The target is an immunity protein 30 domain-containing protein from Bacteroidota. Its binding site is a mostly helical surface, edged by short loops, on which aromatic and charged side chains lie close together.

Target sequence: MDIETLVQRLNAINPNDESLYEVDAIIALLNNLDVHEAKKAIEPLLKIFERLDEGHYDGVLWSIIHGIEGLKEYEDDLIVSVNRCPNEYNLLMINRILNSGQRTFKSTDYLSLLQDLHRDNKLSPYLKGEIGDYIDRHS

Starting antibody Fv: VH: QITLKESGPTLVKPTQTLTLTCTVSGFSLTKNGVHWIRQPPGKALEWLGVIYPFGYKYYNAAFMSRLTITKDNSKNQVVLTMNNMDPVDTATYYCARSSGLYYSVDYWGQGTLVTVSS VL: DIQMTQSPSSLSASVGDRVTITCKASQDNGSSLAWYQQKPGKAPKLLIYDATTRQTGVPDRFSGSGYGTDFTFTISSLQPEDIATYFCQQSYGHTWTFGQGTKLEIK

This is the structural model for those sequences.
């Protein structure tokens, strides 16, 4: 199965119902592809988080986190995702990068990015609380 | 208050089927997964499996041939069924809530000791 | 599958001592690691998740560090109530693995 078809399947996932569970099969198929082709799935995988309602927690979402992290070289796509639609999971991935000791990527300082988001009045109080916790951990 | 409580038989004979019920309160089974974990006396914790909010299940490969996890969201109950019990399955059985955002368990039941003997 | 090597298996220390417990994963699991405390006759209690983050209500003398394969749990100043067995747990993928445990005793 080619990457174009797998990307179409990822884009069709509704993460707020049982179709979320198709992500495991798709990630397993990505592992059979050349790594440069498989990296084309990073943005579609991140967009699954962007469609996810707050307060929905399922361990399968960690297949997405681990899948993206295992592909490597995801930082550009992650920063774009956070700027487009900050959410519980893409912000968690920023915190996980900070946990590894990486403070910056190109012109982005991760702590500064979180601080700017924390000042954004359009974000939910819950999400701002989580961002505040991440800032406190790394300050 | 988030609570989980295991209930069921404490003594089972070899070859019998064990059924344990985890009753939860203070959270929704449609929002958090529930894990089953056991601990043989004096030994390490063994992860058995999980049921996720939309009903998907993962089992430890060592037990998957005889292990079933089901739930009833409206009754706040998660059920473990384990066939063909053996004395080596003697353990304290816990249910535990999958933590919200993080991939761990944050609330545990008090556990129930199940003894398997002739 | 990921093996967790936890050390030491037992440890004896005095009140006020700094205590360090380690876990080594057989594969890189990023920060997907938790630490639990289990007191005798009790269920385990989550102390640290995502390698470095304290669970709500956990005293700040408990900390975790590490990334990839090498993880450390530290009690900065041992208290009498810290007598317990401590377990690490990896959660990379769907199959979870616990360390063998470290039994901590007070001298």
């Amino acid at each position: 199965m080619d990457i174009e078809t797998l990307v179409q399947r990822l884009n069709a996932i509704n993460p707020n119902d049982e179709s979320l569970y198709e992500v495991d099969a798709i990630i397993a198929l990505l592992n059979n592809l050349d790594v440069h082709e498989a990296k084309k799935a990073i943005e579609p995988l991140l967009k699954i988080f962007e469609r996810l309602d707050e307060g929905h927690y399922d361990g399968v979402l960690w297949s997405i986190i681990h899948g993206i992290e295992g592909l490597k070289e995801y930082e550009d796509d992650l920063i774009v995702s956070v700027n487009r639609c900050p959410n519980e999971y893409n912000l968690l991935m920023i915190n996980r990068i900070l946990n590894s000791g990486q403070r910056t990527f190109k012109s982005t300082d991760y702590l500064s990015l979180l601080q700017d988001l924390h000042r954004d009045n359009k974000l939910s109080p819950y999400l701002k609380g989580e961002i505040g916790d991440y800032i406190d951990r790394h300050s | 208050q988030i609570t989980l409580k295991e209930s069921g038989p404490t003594l089972v004979k070899p070859t019998q089927t064990l059924t344990l019920t985890c009753t939860v309160s203070g959270f929704s089974l449609t929002k958090n997964g529930v894990h089953w974990i056991r601990q043989p006396p004096g030994k390490a914790l063994e992860w058995l499996g999980v049921i996720y909010p939309f009903g998907y299940k993962y089992y430890n490969a060592a037990f998957m041939s005889r292990l079933t996890i089901t739930k009833d969201n409206s009754k706040n109950q998660v059920v473990l069924t384990m066939n063909n019990m053996d004395p080596v399955d003697t353990a304290t059985y816990y249910c535990a809530r999958s933590s919200g955002l993080y991939y761990s368990v944050d609330y545990w039941g008090q556990g129930t000791l199940v003894t398997v003997s002739s | 599958d990921i093996q967790m090597t936890q050390s030491p298996s037992s440890l004896s220390a005095s009140v006020g001592d700094r205590v360090t417990i380690t876990c080594k994963a057989s594969q890189d699991n990023g920060s997907s690691l938790a630490w639990y405390q289990q007191k005798p006759g009790k269920a385990p209690k989550l102390l640290i998740y995502d390698a470095t983050t304290r669970q709500t209500g956990v005293p700040d003398r408990f900390s975790g560090s590490g990334y990839g394969t090498d993880f450390t749990f530290t009690i900065s100043s041992l208290q009498p109530e810290d007598i317990a067995t401590y377990f690490c747990q990896q959660s990379y993928g769907h199959t979870w693995t616990f360390g063998q445990g470290t039994k901590l005793e007070i001298k």

Residues are numbered sequentially along each chain, not by an antibody convention. All structures and binding outcomes described here were computed, and none was measured.

In the starting model, heavy-chain CDR-H2 lay against target Y21 and the loop residues N16, D17 and D58. CDR-H3 met target Y57, W62, Y89 and L92, while the light chain faced a more polar region including target H66, R96, N99 and R137. Each mutant carried one substitution and was compared with the baseline, the best design up to that point.

Heavy-chain Y52W, in CDR-H2, outperformed the starting design in silico. The tyrosine had rested against target Y21, D58, G59 and V60, whereas the tryptophan's packing centred on D58 and G59. Glycine leaves the target backbone exposed, and a broad indole ring may cover such a surface well. Farther away, light-chain Y49 replaced light-chain T53 as a hydrogen-bond partner of target R137. This mutant became the baseline.

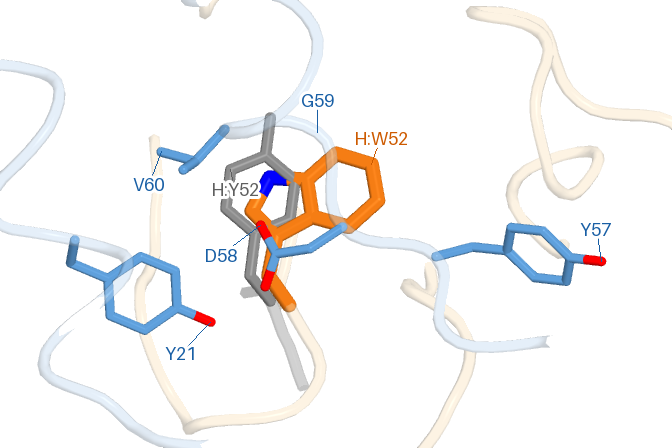
Heavy-chain Y52W is shown with the old side chain in gray, the new one in orange, and target Y21, Y57, D58, G59 and V60 in blue. Dashes in these pictures mark polar contacts in a single prediction; the description keeps to bonds found in a majority of the models.

Light-chain N29E, in CDR-L1, scored about level with the baseline. The asparagine had only grazed target R96. The glutamate formed a hydrogen bond to target H66 and another, through its backbone, to R96. The cost of stripping water from a carboxylate may have cancelled the value of these bonds, and N29 was kept.

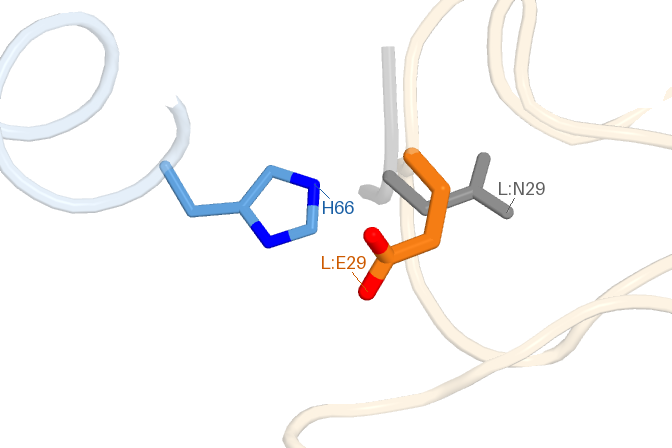
Light-chain N29E is shown beside target H66.

Heavy-chain F54D, in CDR-H2, came out far behind in the prediction. The phenylalanine had nestled against target N16, D17, E18, Y21 and H56, with its backbone hydrogen-bonded to Y21. The aspartate kept only the packing against D17 and Y21, and it brought a negative charge close to target D58. Lost aromatic surface and repulsion in an already acidic neighbourhood probably both contributed. The substitution was discarded.

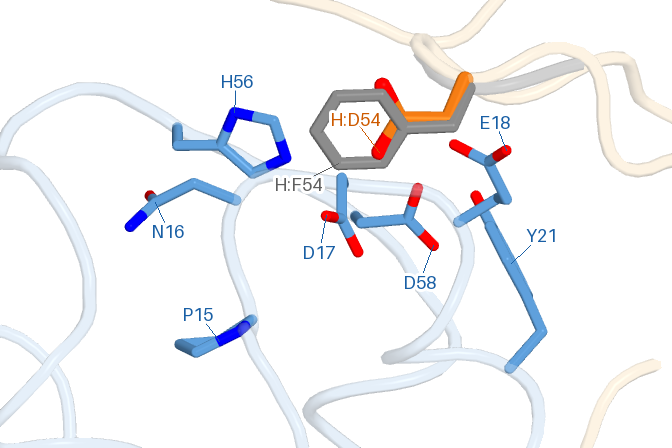
Heavy-chain F54D is shown among target residues including N16, D17, E18, Y21, H56 and D58.

With heavy-chain L101W, in CDR-H3, the design scored below the baseline. The leucine had fitted among target Y57, E88, Y89 and L92 while its backbone formed a hydrogen bond to target W62. Tryptophan reached out to target Y126 and E130 but gave up both Y89 and the bond to W62. The larger ring seemingly could not sit where leucine did, so L101 stayed.

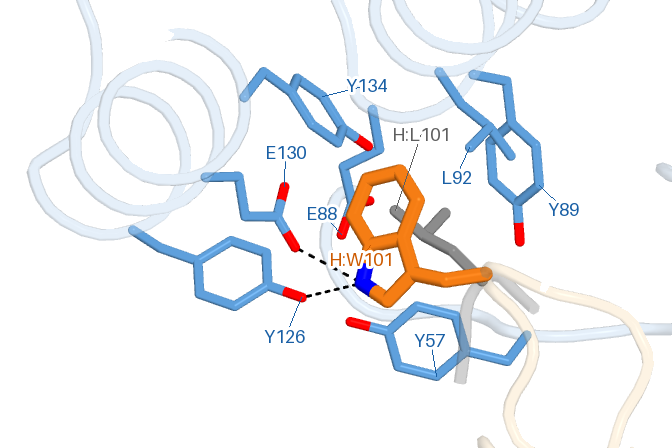
Heavy-chain L101W is shown with target Y57, E88, Y89, L92, Y126, E130 and Y134.

The CDR-H2 mutant heavy-chain P53K underperformed in silico and was set aside. Proline had lain against target H56 and D58, but lysine made only glancing contact with these residues and with target Y21 and Y57. No salt bridge to D58 appeared, and a regained hydrogen bond from light-chain T53 to target R137 did not make up the loss. The rigid proline ring probably supplied close packing and helped to shape the loop.

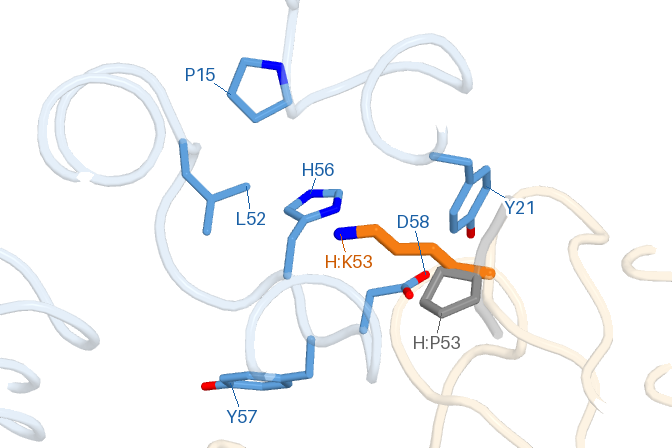
Heavy-chain P53K is shown near target residues including Y21, H56, Y57 and D58.

Heavy-chain G33L, in CDR-H1, left the prediction essentially unchanged. Glycine had scarcely reached target Y57, and leucine now packed against target D58. The neighbouring heavy-chain W52 exchanged its contact with D58 for one with target V60. In addition, the backbone of heavy-chain G100 gained a hydrogen bond to target W62, while heavy-chain Y102 lost one to target R137. Gains and losses apparently balanced, and the baseline retained glycine.

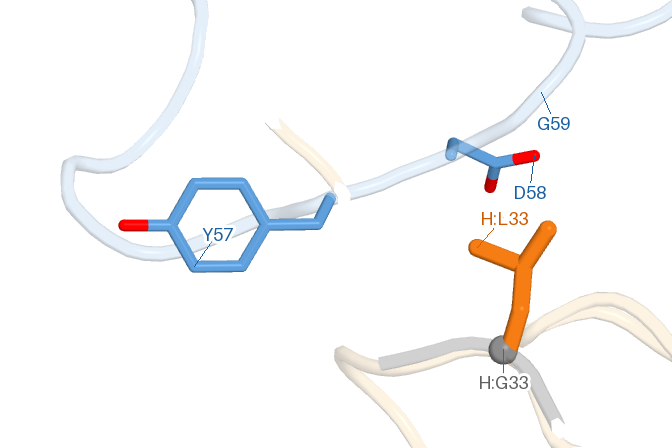
Heavy-chain G33L is shown with target Y57, D58 and G59.

Light-chain S31Q, in CDR-L1, came out ahead in the prediction. Serine had offered a hydrogen bond to target R96. Glutamine lay along that arginine, bonded to its backbone and also formed a hydrogen bond to target N99. Its greater reach, with an amide able both to donate and to accept hydrogen bonds, plausibly suited this polar stretch of helix. The substitution joined heavy-chain Y52W in the baseline.

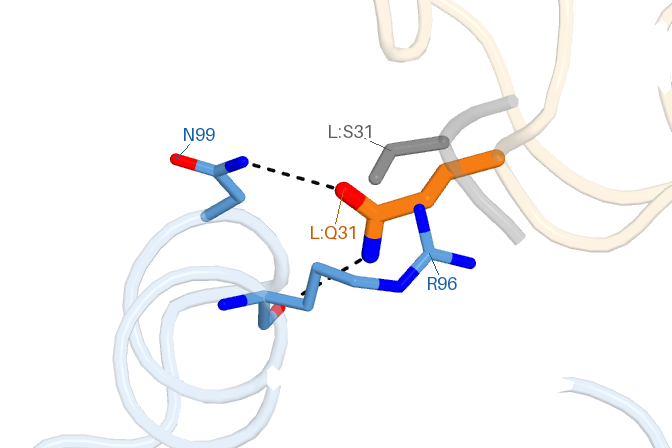
Light-chain S31Q is shown with target R96 and N99.

Heavy-chain L101Y scored below this new baseline and was not retained. Tyrosine preserved the leucine's contacts with target Y57, E88 and Y89, and it added packing against E130 and a hydrogen bond to Y134. However, it lost target L92 and the backbone hydrogen bond to W62. Both aromatic replacements at this CDR-H3 position thus broke the same bond, which suggested that a bulky ring displaced the loop from its preferred seat.

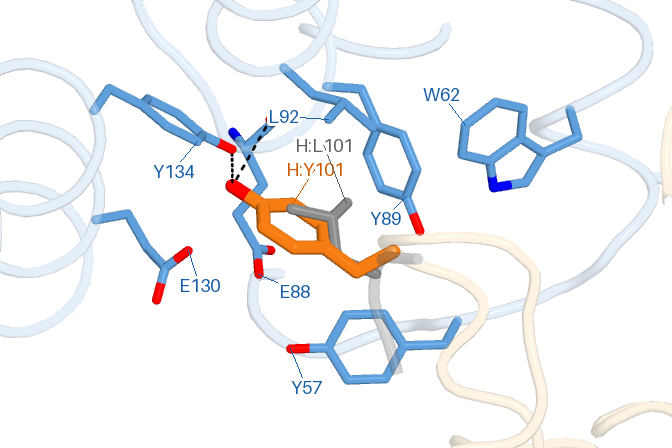
Heavy-chain L101Y is shown with target Y57, W62, E88, Y89, L92, E130 and Y134.

At the adjacent CDR-H3 position, heavy-chain Y102T roughly matched the baseline in silico. Tyrosine had leaned on target L92 and formed hydrogen bonds to target E130 and Y134, whereas threonine merely brushed target W62. The contacts did not explain why so much could be removed at no evident cost. Y102 remained in place.

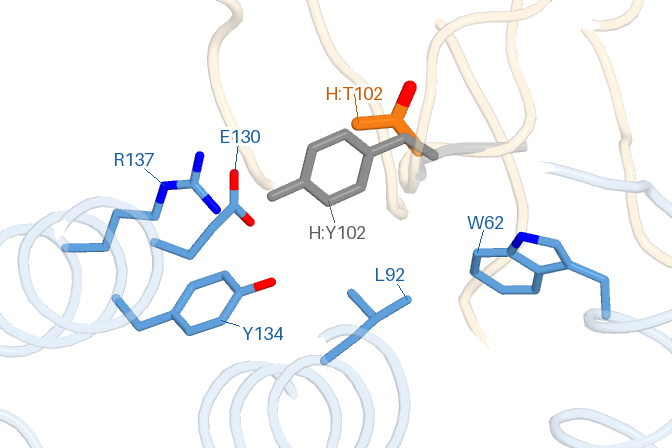
Heavy-chain Y102T is shown with target W62, L92, E130, Y134 and R137.

Heavy-chain G33R, in CDR-H1, scored far below the baseline and was dropped. Glycine had been in marginal contact with target Y57, but the arginine mutant could not be placed reliably on the target, so its contacts were unknown. Because leucine had been tolerated here, the mere presence of a side chain was unlikely to be the trouble. The length or charge of arginine may have been more than the space could accept.

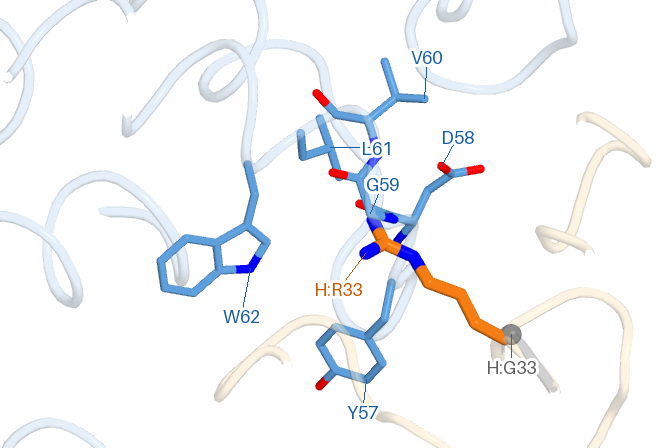
Heavy-chain G33R is laid onto the earlier design's pose, with target Y57, D58, G59, V60, L61 and W62 drawn.

The prediction for heavy-chain K31T, also in CDR-H1, came out about even. Lysine and threonine made the same backbone-to-backbone hydrogen bond with target Y57, an interaction that needs no particular side chain and probably accounted for the tolerance. Elsewhere, heavy-chain F54 lost its packing against target H56, as did light-chain H94 against target D24. The baseline kept K31.

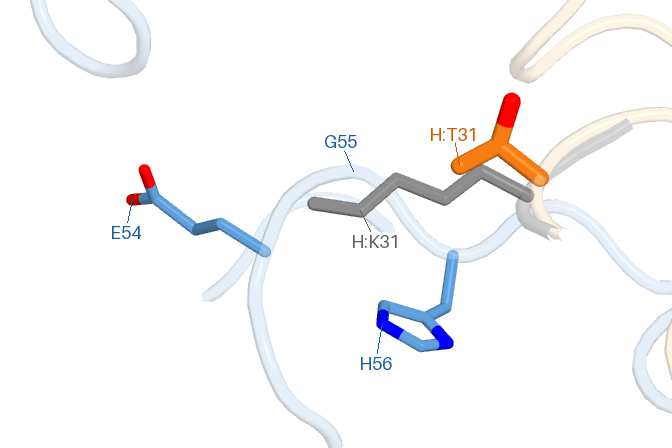
Heavy-chain K31T is shown beside target E54, G55 and H56.

Heavy-chain W52R underperformed the baseline in silico. In the current baseline model, the CDR-H2 tryptophan touched target Y21, D58 and G59, and arginine packed against the same residues without forming a salt bridge to D58. Heavy-chain K31 and N32 gained contact with target H56 and Y57, respectively, while heavy-chain F54 lost H56 and heavy-chain L101 lost target L92. Tryptophan was retained. Its advantage over both tyrosine and arginine may have lain in its larger flat surface, although the contacts alone did not establish this.

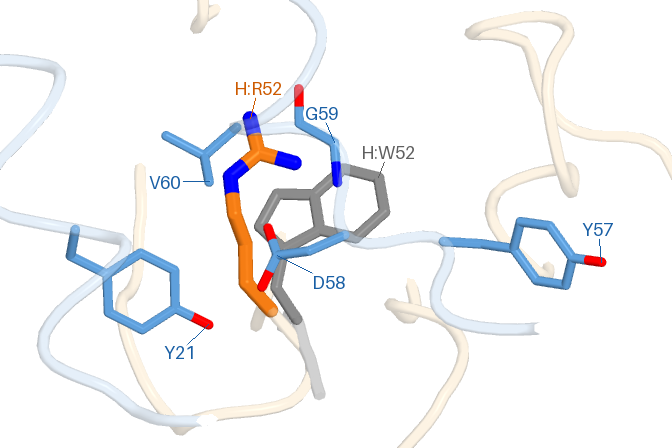
Heavy-chain W52R is shown with target Y21, Y57, D58, G59 and V60.

In CDR-H3, heavy-chain G100F came out behind in the prediction. Phenylalanine packed against target Y57, which glycine had hardly touched, so the contacts gave no reason for the decline. Glycine can adopt backbone angles that other residues resist, and the loop may have needed that freedom next to heavy-chain L101. The substitution was not carried forward.

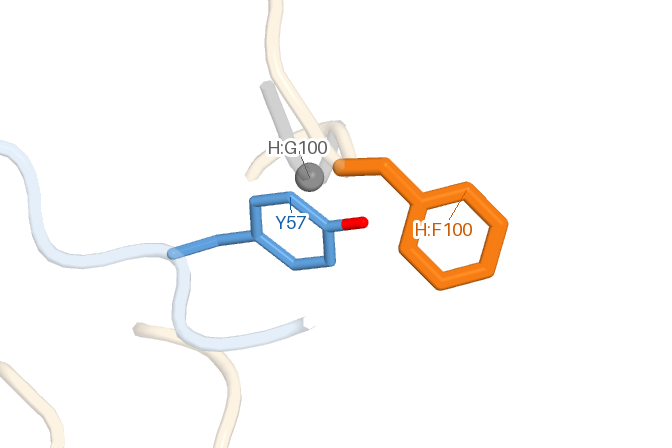
Heavy-chain G100F is shown next to target Y57.

Heavy-chain N32F, in CDR-H1, scored on a par with the baseline. The ring settled against target Y57, where asparagine had made only faint contact, while light-chain H94 lost its packing against target D24. Extra aromatic contact with Y57 again brought no net predicted benefit, and N32 was kept.

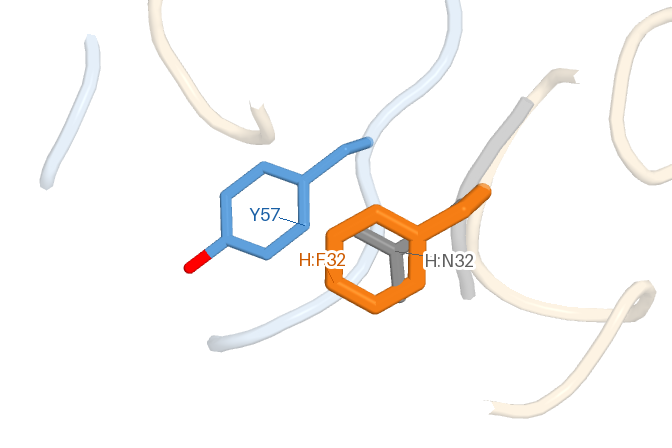
Heavy-chain N32F is shown next to target Y57.

Heavy-chain Y56K, in CDR-H2, scored above the baseline and was adopted. Both side chains packed against target Y21, and contact with target H56 passed from heavy-chain F54 to heavy-chain K31. Lysine can lay its methylene groups on an aromatic ring, and its charge may have complemented the acidic surface formed by target D17, E18 and D24. No salt bridge was seen, however, so this explanation remained tentative.

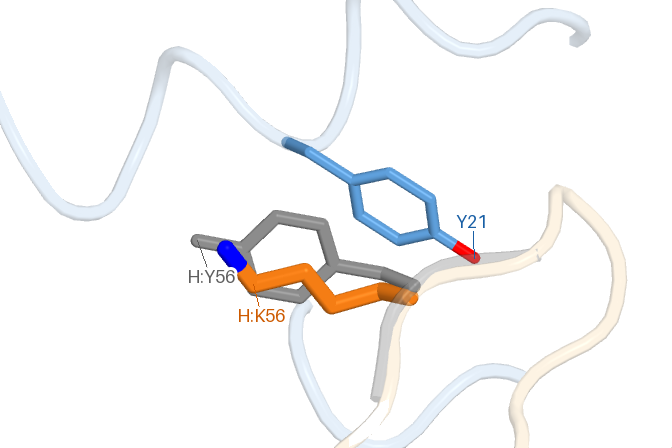
Heavy-chain Y56K is shown beside target Y21.

The best design overall combined heavy-chain Y52W + Y56K with light-chain S31Q. It came out far ahead of the starting design in the prediction, and its interface was modelled with confidence.

Final sequence: VH: QITLKESGPTLVKPTQTLTLTCTVSGFSLTKNGVHWIRQPPGKALEWLGVIWPFGKKYYNAAFMSRLTITKDNSKNQVVLTMNNMDPVDTATYYCARSSGLYYSVDYWGQGTLVTVSS VL: DIQMTQSPSSLSASVGDRVTITCKASQDNGQSLAWYQQKPGKAPKLLIYDATTRQTGVPDRFSGSGYGTDFTFTISSLQPEDIATYFCQQSYGHTWTFGQGTKLEIK

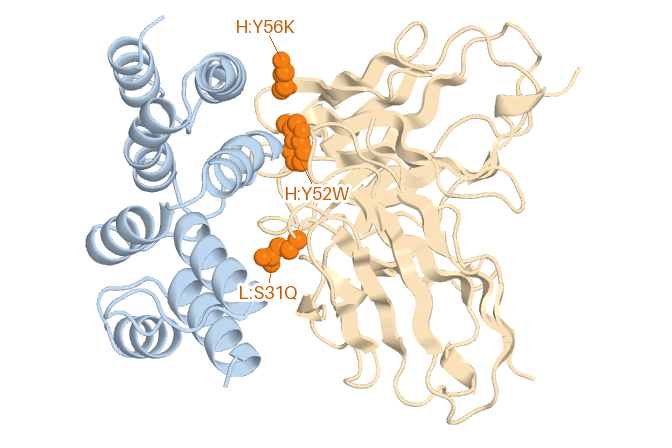
The final complex is shown with the target in pale blue, the binder in pale orange, and the side chains of heavy-chain Y52W + Y56K and light-chain S31Q as orange spheres.

Against this target, the predictions favored a CDR-H2 with aromatic rings on either side of a proline. Heavy-chain W52 covered target D58 and G59, heavy-chain P53 sat against D58, and heavy-chain F54 lay across target N16 to E18 and Y21. Lysine was preferred to tyrosine at heavy-chain position 56. In CDR-H3, they favored glycine at position 100 and leucine at 101, which fitted among target Y57, Y89 and L92 while keeping its backbone bonded to W62. Around target R96 they favored polar partners, with the longer amide of light-chain Q31 joining the hydrogen bond from light-chain S32 and the salt bridge from light-chain D50. These last two residues were never varied, nor were heavy-chain Y103 and light-chain Y92 and H94, so their roles rested on modelled contacts alone.

The changes to avoid, according to the predictions, were an acidic residue at heavy-chain 54, aromatic bulk at heavy-chain 100 or 101, arginine at heavy-chain 33 or 52, and lysine at heavy-chain 53. Heavy-chain positions 31, 32 and 102 and light-chain position 29 each tolerated the one substitution tried, without gain. Added contacts alone were therefore a poor guide to predicted binding, and positive charge near the target's acidic residues was favored only at heavy-chain position 56.